# Sequence edits to a minibinder against the copper chaperone PCu(A)C

The target was the copper chaperone PCu(A)C from Aquabacterium.

Target sequence: MRRHHIAFSIALGLSFSAHAGSGHSHGDAHAVKALHGGVVSEAKHLTFELVPHTDNVTLHVRDHGQPVRAEGGSARLTLLSGAAKSSLDLRPSGVGQLSAPLQQPIAAGSKVVALVKLPGKSPTQVRFAIK

Starting binder sequence: QSEEERVEDLFLEFVDEIQKLAEEGNLEGVREVIRRLRREAGKNPGLEDLFIDHADIFPEYLEEAEAAQ

Predicted starting complex, target first:
């Protein structure tokens, strides 16, 4: 009956940044700065930086500050803006990055969930809040 | 707010829990949450669609949990 309260058991709200960025990144005592003007989130010893451009979105992935090998990897973004939802598949587009074209800019205030798959690594889900 | 948004949020919460348990090497915990997700998906066509669309990730989390034990 009250099945929508299952979402209540795990916070999706503010836990994005705090949980992914600070809670389990004890080796990096301080949050890593954006290198490309994007939004940073950390998980599993990796630093993820999502950079929305006008007609493209790029996800940068670093391991201890060094770009990872993105070849053979992929990421699926779920974009949430108010009631609107869409998905986007990113593919390798250079060292340490995956990209996809955009039909329209990602709106400020959007929430983005990225499920990232890289060769030799477990899947990693990270969250971003677009400013 | 919409039912579709609520179902998406629920799916992402399941994946968050699975990911945390897998990092901790809690293989039985990962199995339990996957079973719970599958059961909930059987009750909700939207959640079932998401479960099917992302089905490839669950064996990978199980492998991670097993390796981290």
């Amino acid at each position: 009956m009250r099945r929508h309260h299952i979402a209540f058991s795990i916070a999706l709200g503010l836990s994005f940044s705090a949980h992914a960025g600070s809670g389990h990144s004890h080796g990096d005592a301080h949050a890593v700065k954006a290198l490309h003007g994007g939004v940073v989130s950390e998980a599993k010893h990796l630093t993820f930086e999502l950079v929305p451009h006008t007609d493209n979105v790029t996800l940068h992935v670093r391991d201890h500050g060094q770009p990872v090998r993105a070849e053979g990897g992929s990421a699926r973004l779920t974009l949430l803006s108010g009631a609107a939802k869409s998905s986007l598949d990113l593919r390798p587009s250079g060292v340490g990055q995956l990209s996809a074209p955009l039909q329209q800019p990602i709106a400020a205030g959007s929430k983005v969930v990225a499920l990232v798959k890289l060769p030799g690594k477990s899947p990693t889900q990270v969250r971003f809040a677009i400013k | 707010q919409s039912e579709e948004e609520r179902v998406e949020d629920l799916f992402l919460e399941f994946v968050d829990e699975i990911q945390k348990l897998a990092e901790e090497g809690n293989l039985e915990g990962v199995r339990e949450v996957i079973r719970r997700l599958r059961r909930e998906a059987g009750k909700n066509p939207g959640l079932e669609d998401l479960f099917i669309d992302h089905a490839d990730i669950f064996p990978e989390y199980l492998e991670e949990a097993e390796a981290a034990q």

All structures and binding outcomes described here were computed, and none was measured experimentally.

## 1. Glu64Gly

Replacing Glu64 in the binder's third helix with glycine was predicted to weaken binding. In the starting design, which served as the first parent, the glutamate formed a salt bridge with target Lys44 and lay against target Ser122, to which it was hydrogen bonded. The variant could not be placed reliably on the target. Glycine has no side chain to make these contacts and tends to destabilize helices, and either effect could have contributed. The edit was discarded.

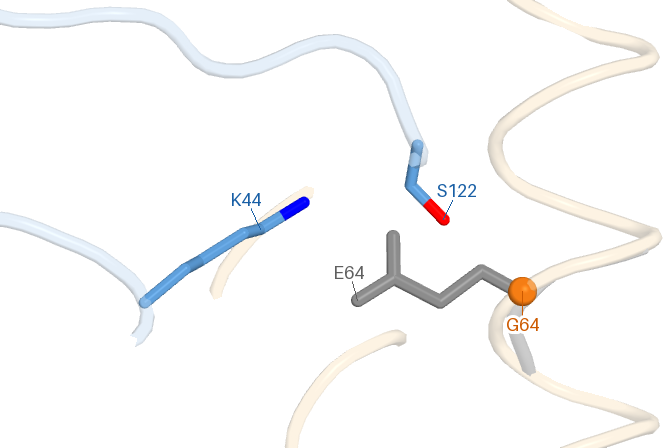
Glu64Gly is overlaid on the parent's pose, with the old side chain in gray, the new residue in orange, and target Lys44 and Ser122 in blue. Each close-up shows one of several predicted models, with close polar atoms joined by dashes; the description keeps to bonds found in a majority of the models.

## 2. Leu12Ile and Gln19His

Predicted binding was weaker with Leu12Ile and Gln19His, both in the first helix. Binder Leu12 had rested on target Val113 and Gln125, with a backbone hydrogen bond to the latter. Binder Gln19 had lain along target Lys44, Thr124 and Gln125 and hydrogen bonded to the Gln125 backbone. No dependable pose emerged for the variant. The β-branched isoleucine may have fitted poorly, or histidine may have failed to reproduce the glutamine's bond, but the effects could not be separated. Neither edit was kept.

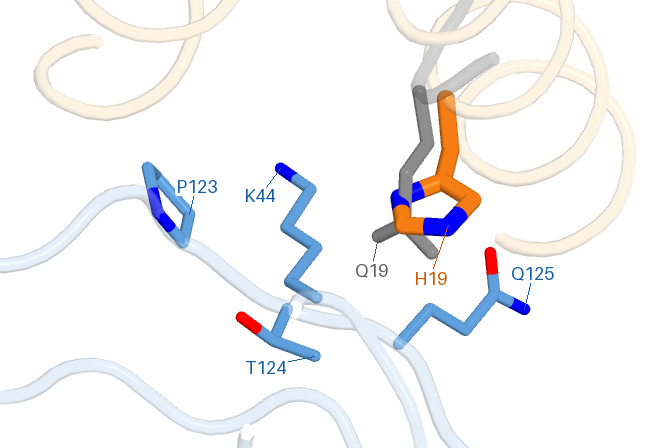
Gln19His is shown with target Lys44, Pro123, Thr124 and Gln125.

## 3. Gln1Asp

Gln1Asp left computed binding essentially unchanged. Neither residue held a lasting contact with the target from the binder's N-terminal loop. The pose shifted and binder Glu8 lost its hydrogen bond to target Thr78, which suggested that this bond was dispensable. The starting design remained the parent.

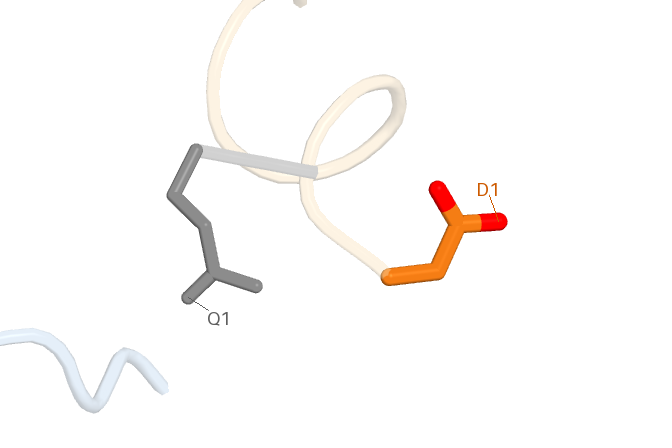
Gln1Asp is shown with the parent overlaid on the new pose and no target residue near enough to draw.

## 4. Leu12Tyr

With Leu12Tyr, computed binding went up sharply. The tyrosine retained the leucine's packing against target Val113 and its backbone hydrogen bond to target Gln125. It no longer packed against Gln125, but reached target Thr78, making both close contact and a hydrogen bond. The pose adjusted, and binder Glu8 let go of Thr78.

A broad aromatic ring probably covered this part of the target's strands better than leucine did, although its contribution could not be distinguished from that of the hydroxyl. This variant became the parent.

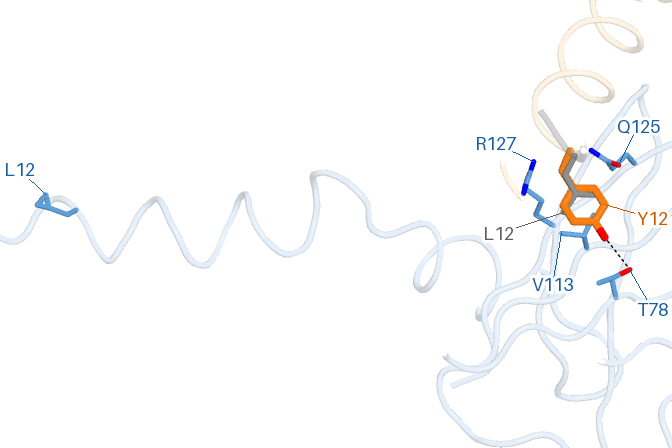
Binder edit Leu12Tyr is shown with the target's own Leu12, Thr78, Val113, Gln125 and Arg127.

## 5. Asp16Gly and Glu64Tyr

The predicted effect of Asp16Gly with Glu64Tyr was strongly negative. In the parent's first helix, Asp16 formed a salt bridge with target Arg127 and a hydrogen bond with target Gln125, while binder Glu64 engaged target Lys44 and Ser122. The variant had no well-defined position on the target. Removing acidic partners for basic target residues from both contacting helices was a plausible cause, though the share due to each edit was unknown. Both were rejected.

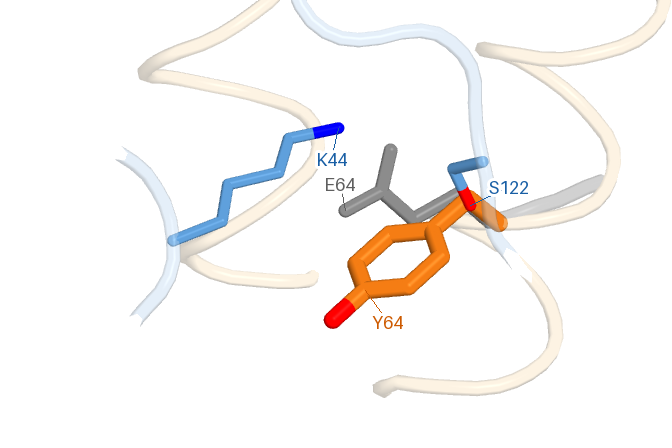
Glu64Tyr is overlaid on the parent's pose beside target Lys44 and Ser122.

## 6. Tyr61Lys

Tyr61Lys, in the third helix, was predicted to weaken binding greatly. The parent's tyrosine lay against target Pro123 and hydrogen bonded to its backbone, whereas the variant gave no trustworthy pose. Aromatic rings pack well against proline, and a flexible lysine offers no comparable face. It may also have been repelled by nearby target Lys44. The parent was retained.

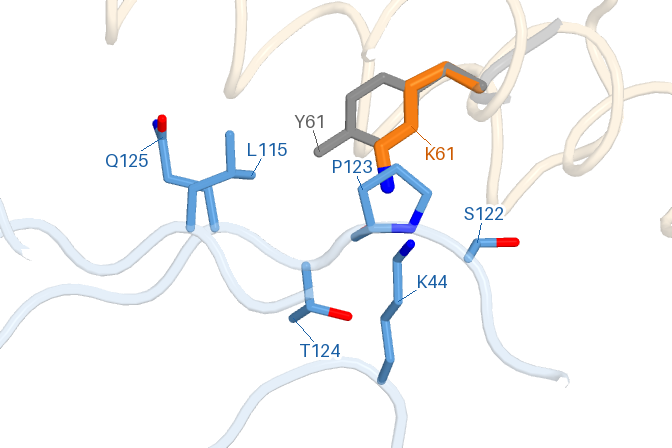
Tyr61Lys is overlaid on the parent's pose among target Lys44, Leu115, Ser122, Pro123, Thr124 and Gln125.

## 7. Asp16Gln and Gln19Lys

Computed binding went down steeply when Asp16Gln and Gln19Lys were combined. The variant's placement was too uncertain for contacts to be assigned. Glutamine at binder position 16 could in principle still hydrogen bond, but could not replace the salt bridge to target Arg127. Lysine at position 19 removed the amide that had met the backbone of target Gln125 and introduced positive charge near target Lys44. Either edit might have been responsible, and neither was carried forward.

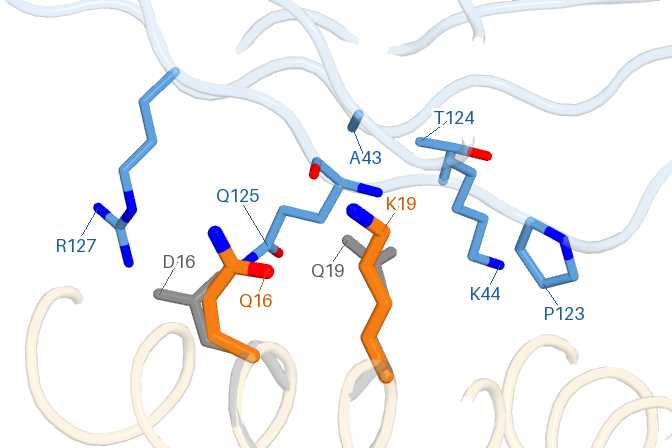
Asp16Gln and Gln19Lys are overlaid on the parent's pose near target residues including Lys44, Thr124, Gln125 and Arg127.

## 8. Glu13Asp

Predicted binding was much stronger after Glu13Asp in the first helix. The glutamate had only grazed target Arg127, but the aspartate formed a salt bridge with it. As the pose shifted, binder Glu5 and Asp9 gained salt bridges to target Lys111, and binder Tyr12 gained a backbone hydrogen bond to Arg127. Binder Ile57 lost contact with target Pro123.

Because the edit preserved charge, the benefit was probably geometric: a side chain shorter by one methylene appeared to let the helix align its acidic residues with the target's basic ones. The variant became the parent, now carrying Tyr12 and Asp13.

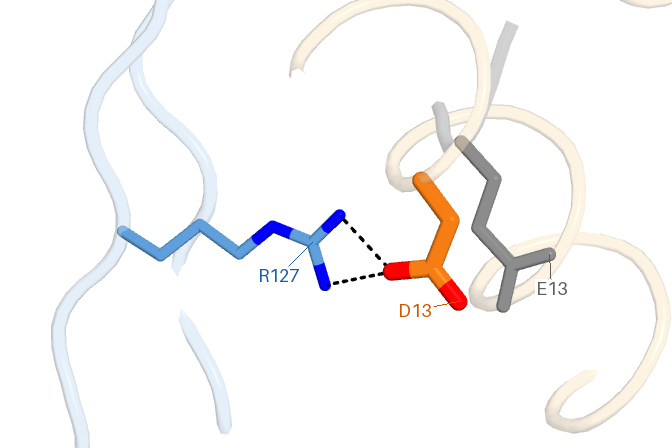
Glu13Asp is shown beside target Arg127.

## 9. Glu8Leu

Glu8Leu had a strongly negative predicted effect. From the first helix, leucine still packed against target Leu80 and Lys85, but the glutamate's salt bridge to Lys85 was gone. Further along, binder Gln19 lost its packing against target Thr124 and Gln125. Hydrophobic contact alone seemed a poor substitute for a side chain that could both pack and pair with the lysine's charge. The edit was dropped.

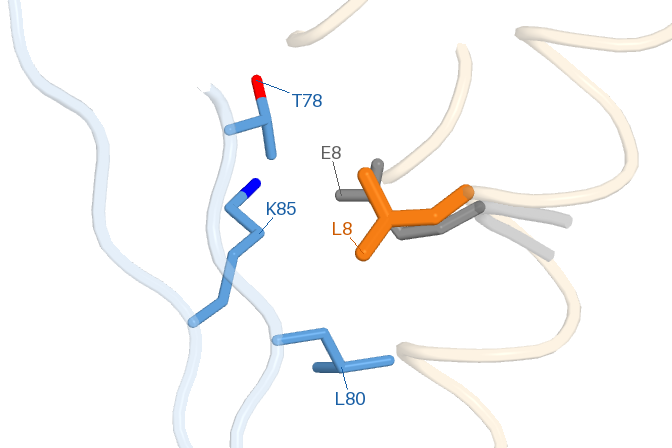
Glu8Leu is shown with target Thr78, Leu80 and Lys85.

## 10. Glu48Arg

The charge reversal Glu48Arg made no appreciable difference to predicted binding. Position 48, in the binder's third helix, had no persistent contact with the target in either form. Charge therefore appeared to matter mainly where it faced a partner, and the parent was kept.

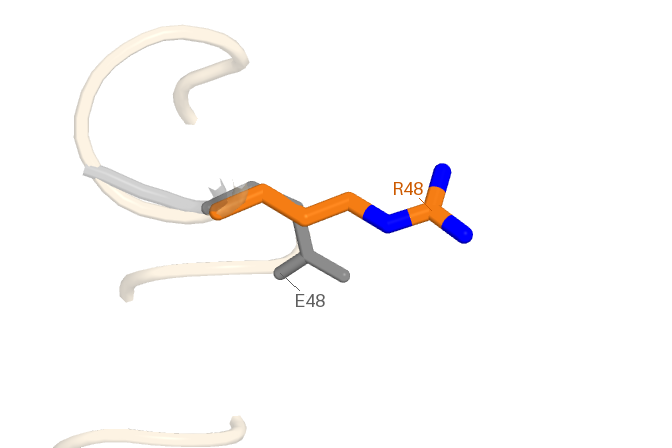
Glu48Arg is shown with no target residue close enough to draw.

## 11. Ser2Met and Glu64Trp

Together, Ser2Met and Glu64Trp made predicted binding much weaker. In the binder's N-terminal loop, methionine lost the contact that serine had made with target Ala83. Tryptophan spread over target Gly120, Lys121 and Ser122, but gave up the salt bridge to target Lys44 and the hydrogen bond to Ser122.

In the altered pose, binder Glu60 reached target Lys117, while binder Glu5 lost its salt bridge to target Lys111 and binder Gln19 stopped packing against target Lys44 and Gln125. Bulk at position 64 apparently did not compensate for the lost polar contacts, although Ser2Met may have contributed. Both edits were discarded.

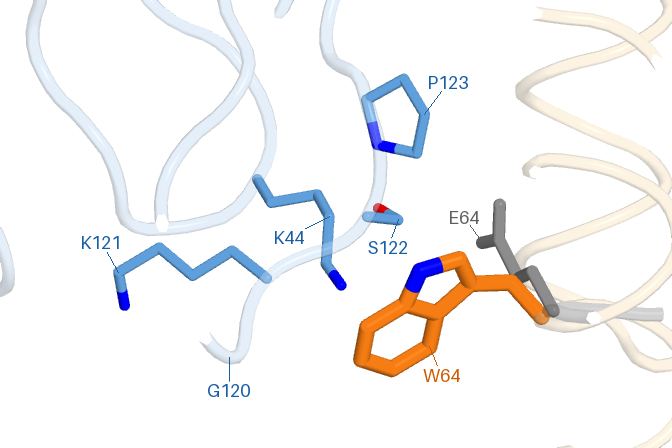
Glu64Trp is shown with target Lys44, Gly120, Lys121, Ser122 and Pro123.

## 12. Glu5Gln and Glu23His

Computed binding stayed about level with Glu5Gln and Glu23His, at opposite ends of the first helix. Binder position 5 exchanged its salt bridge to target Lys111 for a hydrogen bond to the backbone of target Gly82, and the histidine rested on target Lys44 as the glutamate had. Binder Asp9 also lost its bridge to Lys111, while binder Ile57 regained target Pro123. Either the gains offset the losses or the Lys111 pairings contributed little. The parent was unchanged.

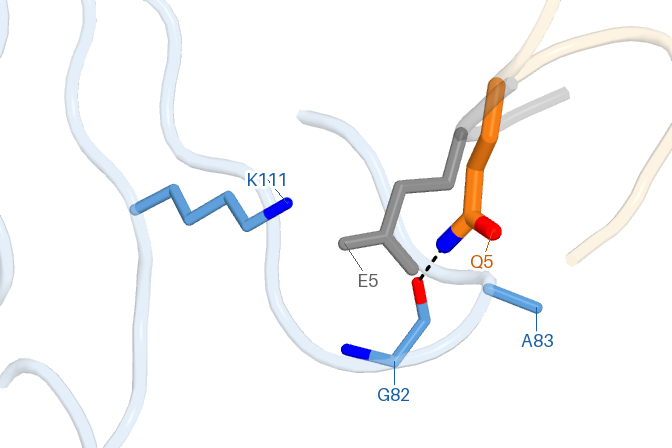
Glu5Gln is shown with target Gly82, Ala83 and Lys111.

## 13. Leu47Phe and Tyr61Phe

Leu47Phe and Tyr61Phe, both in the third helix, were predicted to strengthen binding. Binder position 47 made no sustained target contact before or after. Binder Phe61 only brushed target Lys44 and Pro123, whereas the tyrosine had packed against the proline. Elsewhere, binder Glu5 traded its salt bridge to target Lys111 for contact with target Gly82, and binder Tyr12 lost both its hydrogen bond and its packing with target Thr78.

These contacts did not explain the improvement. Better packing within the binder was conceivable, but neither edit could be credited alone. Both were carried into the new parent.

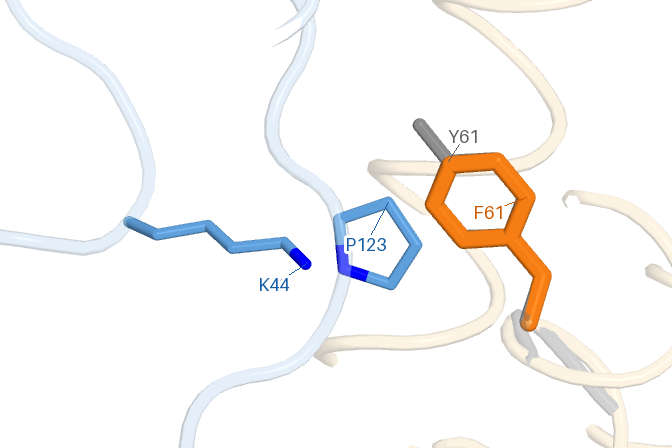
Tyr61Phe is shown near target Lys44 and Pro123, with the parent overlaid on the new pose.

## 14. Tyr12Ile

Tyr12Ile sent computed binding sharply down. Isoleucine kept the contact with target Val113 and the backbone hydrogen bond to target Gln125, but packed against target Thr78 in place of Gln125. The pose moved, breaking the salt bridge from binder Asp9 to target Lys111 and bringing binder His54 and Ile57 against target Leu115 and Pro123, respectively.

The parent's tyrosine had no hydrogen bond to Thr78, so its advantage more likely lay in the size and flatness of the ring. Isoleucine's β-branching may also have suited the helix less well. Tyr12 was retained.

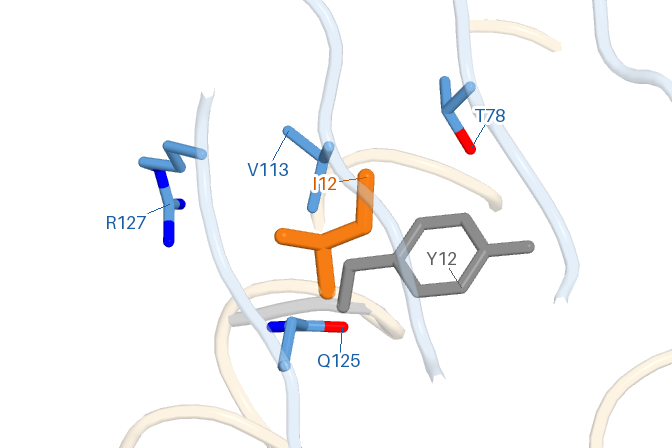
Tyr12Ile is shown with target Thr78, Val113, Gln125 and Arg127, with the parent overlaid on the new pose.

## 15. Glu8Leu

When Glu8Leu was made in the parent carrying Phe47 and Phe61, predicted binding was weaker. Leucine again preserved the packing against target Leu80 and Lys85 while forfeiting the salt bridge. In the shifted pose, binder Glu5 left target Gly82 to pair with target Lys111, and binder Tyr12 recovered its contacts with target Thr78. The penalty was smaller than in variant 9, but its recurrence supported a role for the charge at position 8. The edit was rejected.

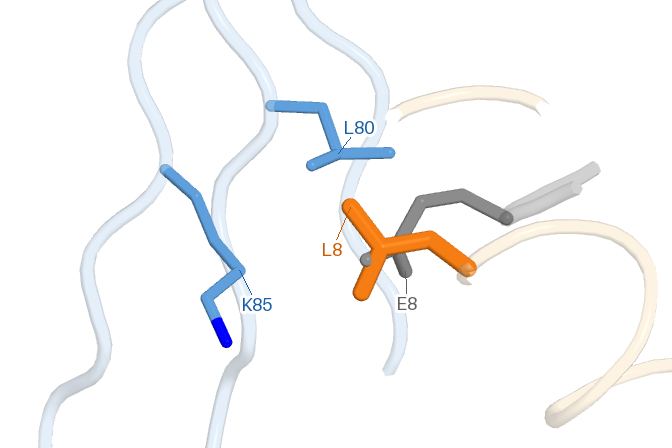
Glu8Leu is shown beside target Leu80 and Lys85.

## 16. Glu32Gly

The predicted effect of Glu32Gly was neutral. This position lay in the binder's second helix and made no stable target contact with either residue. Glycine was presumably tolerated here, unlike at position 64, because no interface interaction was removed. The edit was not adopted.

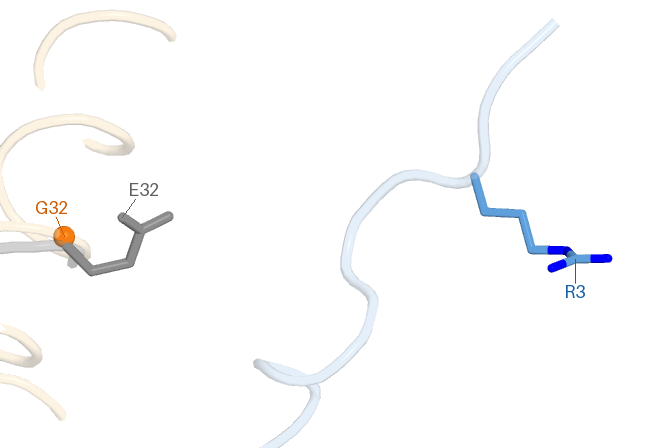
Glu32Gly is shown with target Arg3.

## 17. Arg39His and Glu60Ile

Predicted binding was far weaker for the variant with Arg39His and Glu60Ile. Binder position 39, in the second helix, had no lasting target contact, and isoleucine at position 60 lay against target Pro123 as glutamate had. With a shift in pose, binder Ile57 gained contact with Pro123 and binder Glu64 lost its packing against target Ser122.

These modest changes did not account for so large a loss. Removing negative charge near target Lys117 may have mattered, but an indirect effect of Arg39His could not be excluded. The parent was kept.

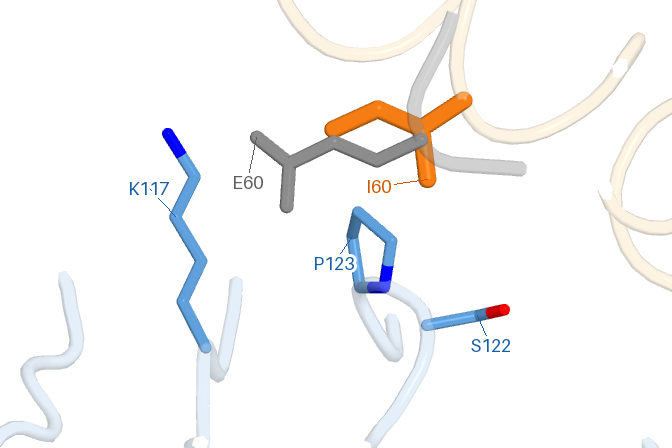
Glu60Ile is shown with target Lys117, Ser122 and Pro123.

## 18. Asp9Met and Arg36Glu

Asp9Met with Arg36Glu left predicted binding much as it was. Methionine lost the aspartate's salt bridge to target Lys111 and only skimmed target Leu80, Lys111 and Arg127. Binder Glu36, in the second helix, came into marginal contact with target Ser9 and Leu12. The pose shifted, restoring the hydrogen bond from binder Tyr12 to target Thr78 and the contact of binder Ile57 with target Pro123, while binder Glu5 left target Gly82. As in variant 12, pairing with Lys111 appeared replaceable. Neither edit was retained.

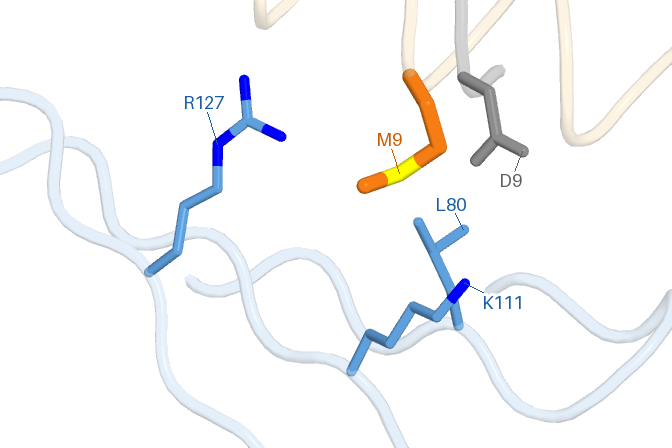
Asp9Met is shown with target Leu80, Lys111 and Arg127.

## 19. Arg36Glu and Asp56Glu

Computed binding hardly moved with Arg36Glu and Asp56Glu. Binder position 36 made no consistent target contact, and glutamate at position 56, in the third helix, preserved the salt bridge to target Lys117. In contrast to position 13, this site seemed to accept either length of acidic side chain, perhaps because the lysine could adjust. The parent was not replaced.

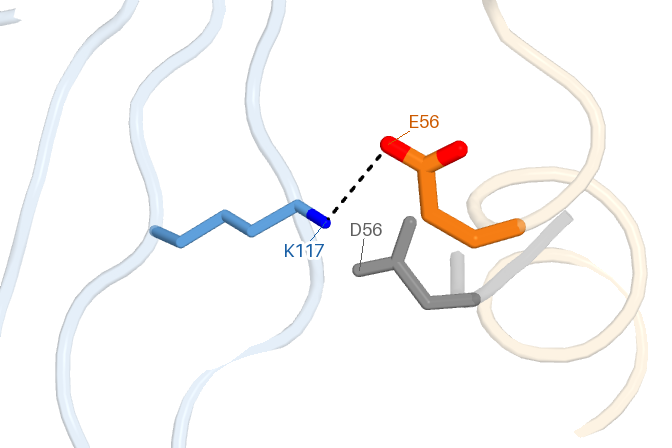
Asp56Glu is shown beside target Lys117.

## The resulting design and the target's preferences

The best design was variant 13, which carried Leu12Tyr, Glu13Asp, Leu47Phe and Tyr61Phe. Its predicted binding was much stronger than that of the starting design, and its interface was modelled with confidence.

Final binder sequence: QSEEERVEDLFYDFVDEIQKLAEEGNLEGVREVIRRLRREAGKNPGFEDLFIDHADIFPEFLEEAEAAQ

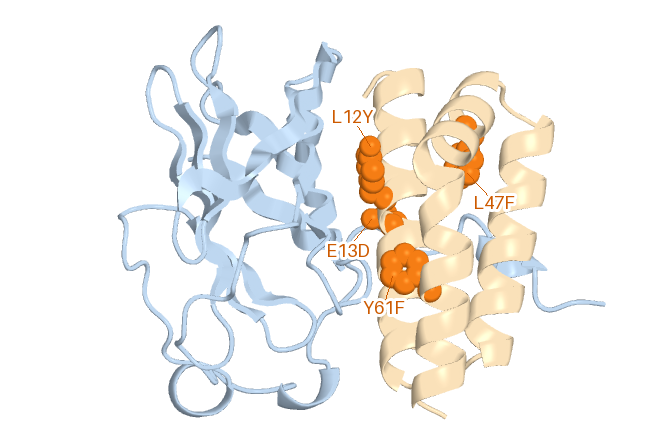
The final complex is shown with the target in pale blue, the binder in pale orange, and side chains that differ from the start as orange spheres.

The predictions favored an acidic first helix with an aromatic anchor laid across the target's strands. Single edits gave the clearest evidence: tyrosine at binder position 12 against target Val113 and Gln125, the short aspartate at 13 for target Arg127, and glutamate at 8 for target Lys85. Paired edits also supported keeping binder Asp16, which engaged target Gln125 and Arg127, and binder Gln19, which bonded to the backbone of target Gln125.

On the binder's third helix, the predictions favored glutamate at 64 for target Lys44 and an aromatic residue at 61, and accepted either acid at 56 for target Lys117. Phe61 was beneficial in combination with Phe47, and the case for keeping Glu60 likewise rested on a paired edit. Binder positions 1, 32, 36 and 48 tolerated the substitutions tried, as did 5, 9 and 23 at the interface.

The changes to avoid, according to the predictions, were isoleucine at binder position 12, lysine at 61 and possibly 19, and uncharged replacements for the acids facing target Lys44, Lys85 and Arg127, even where the new side chain still packed against the target.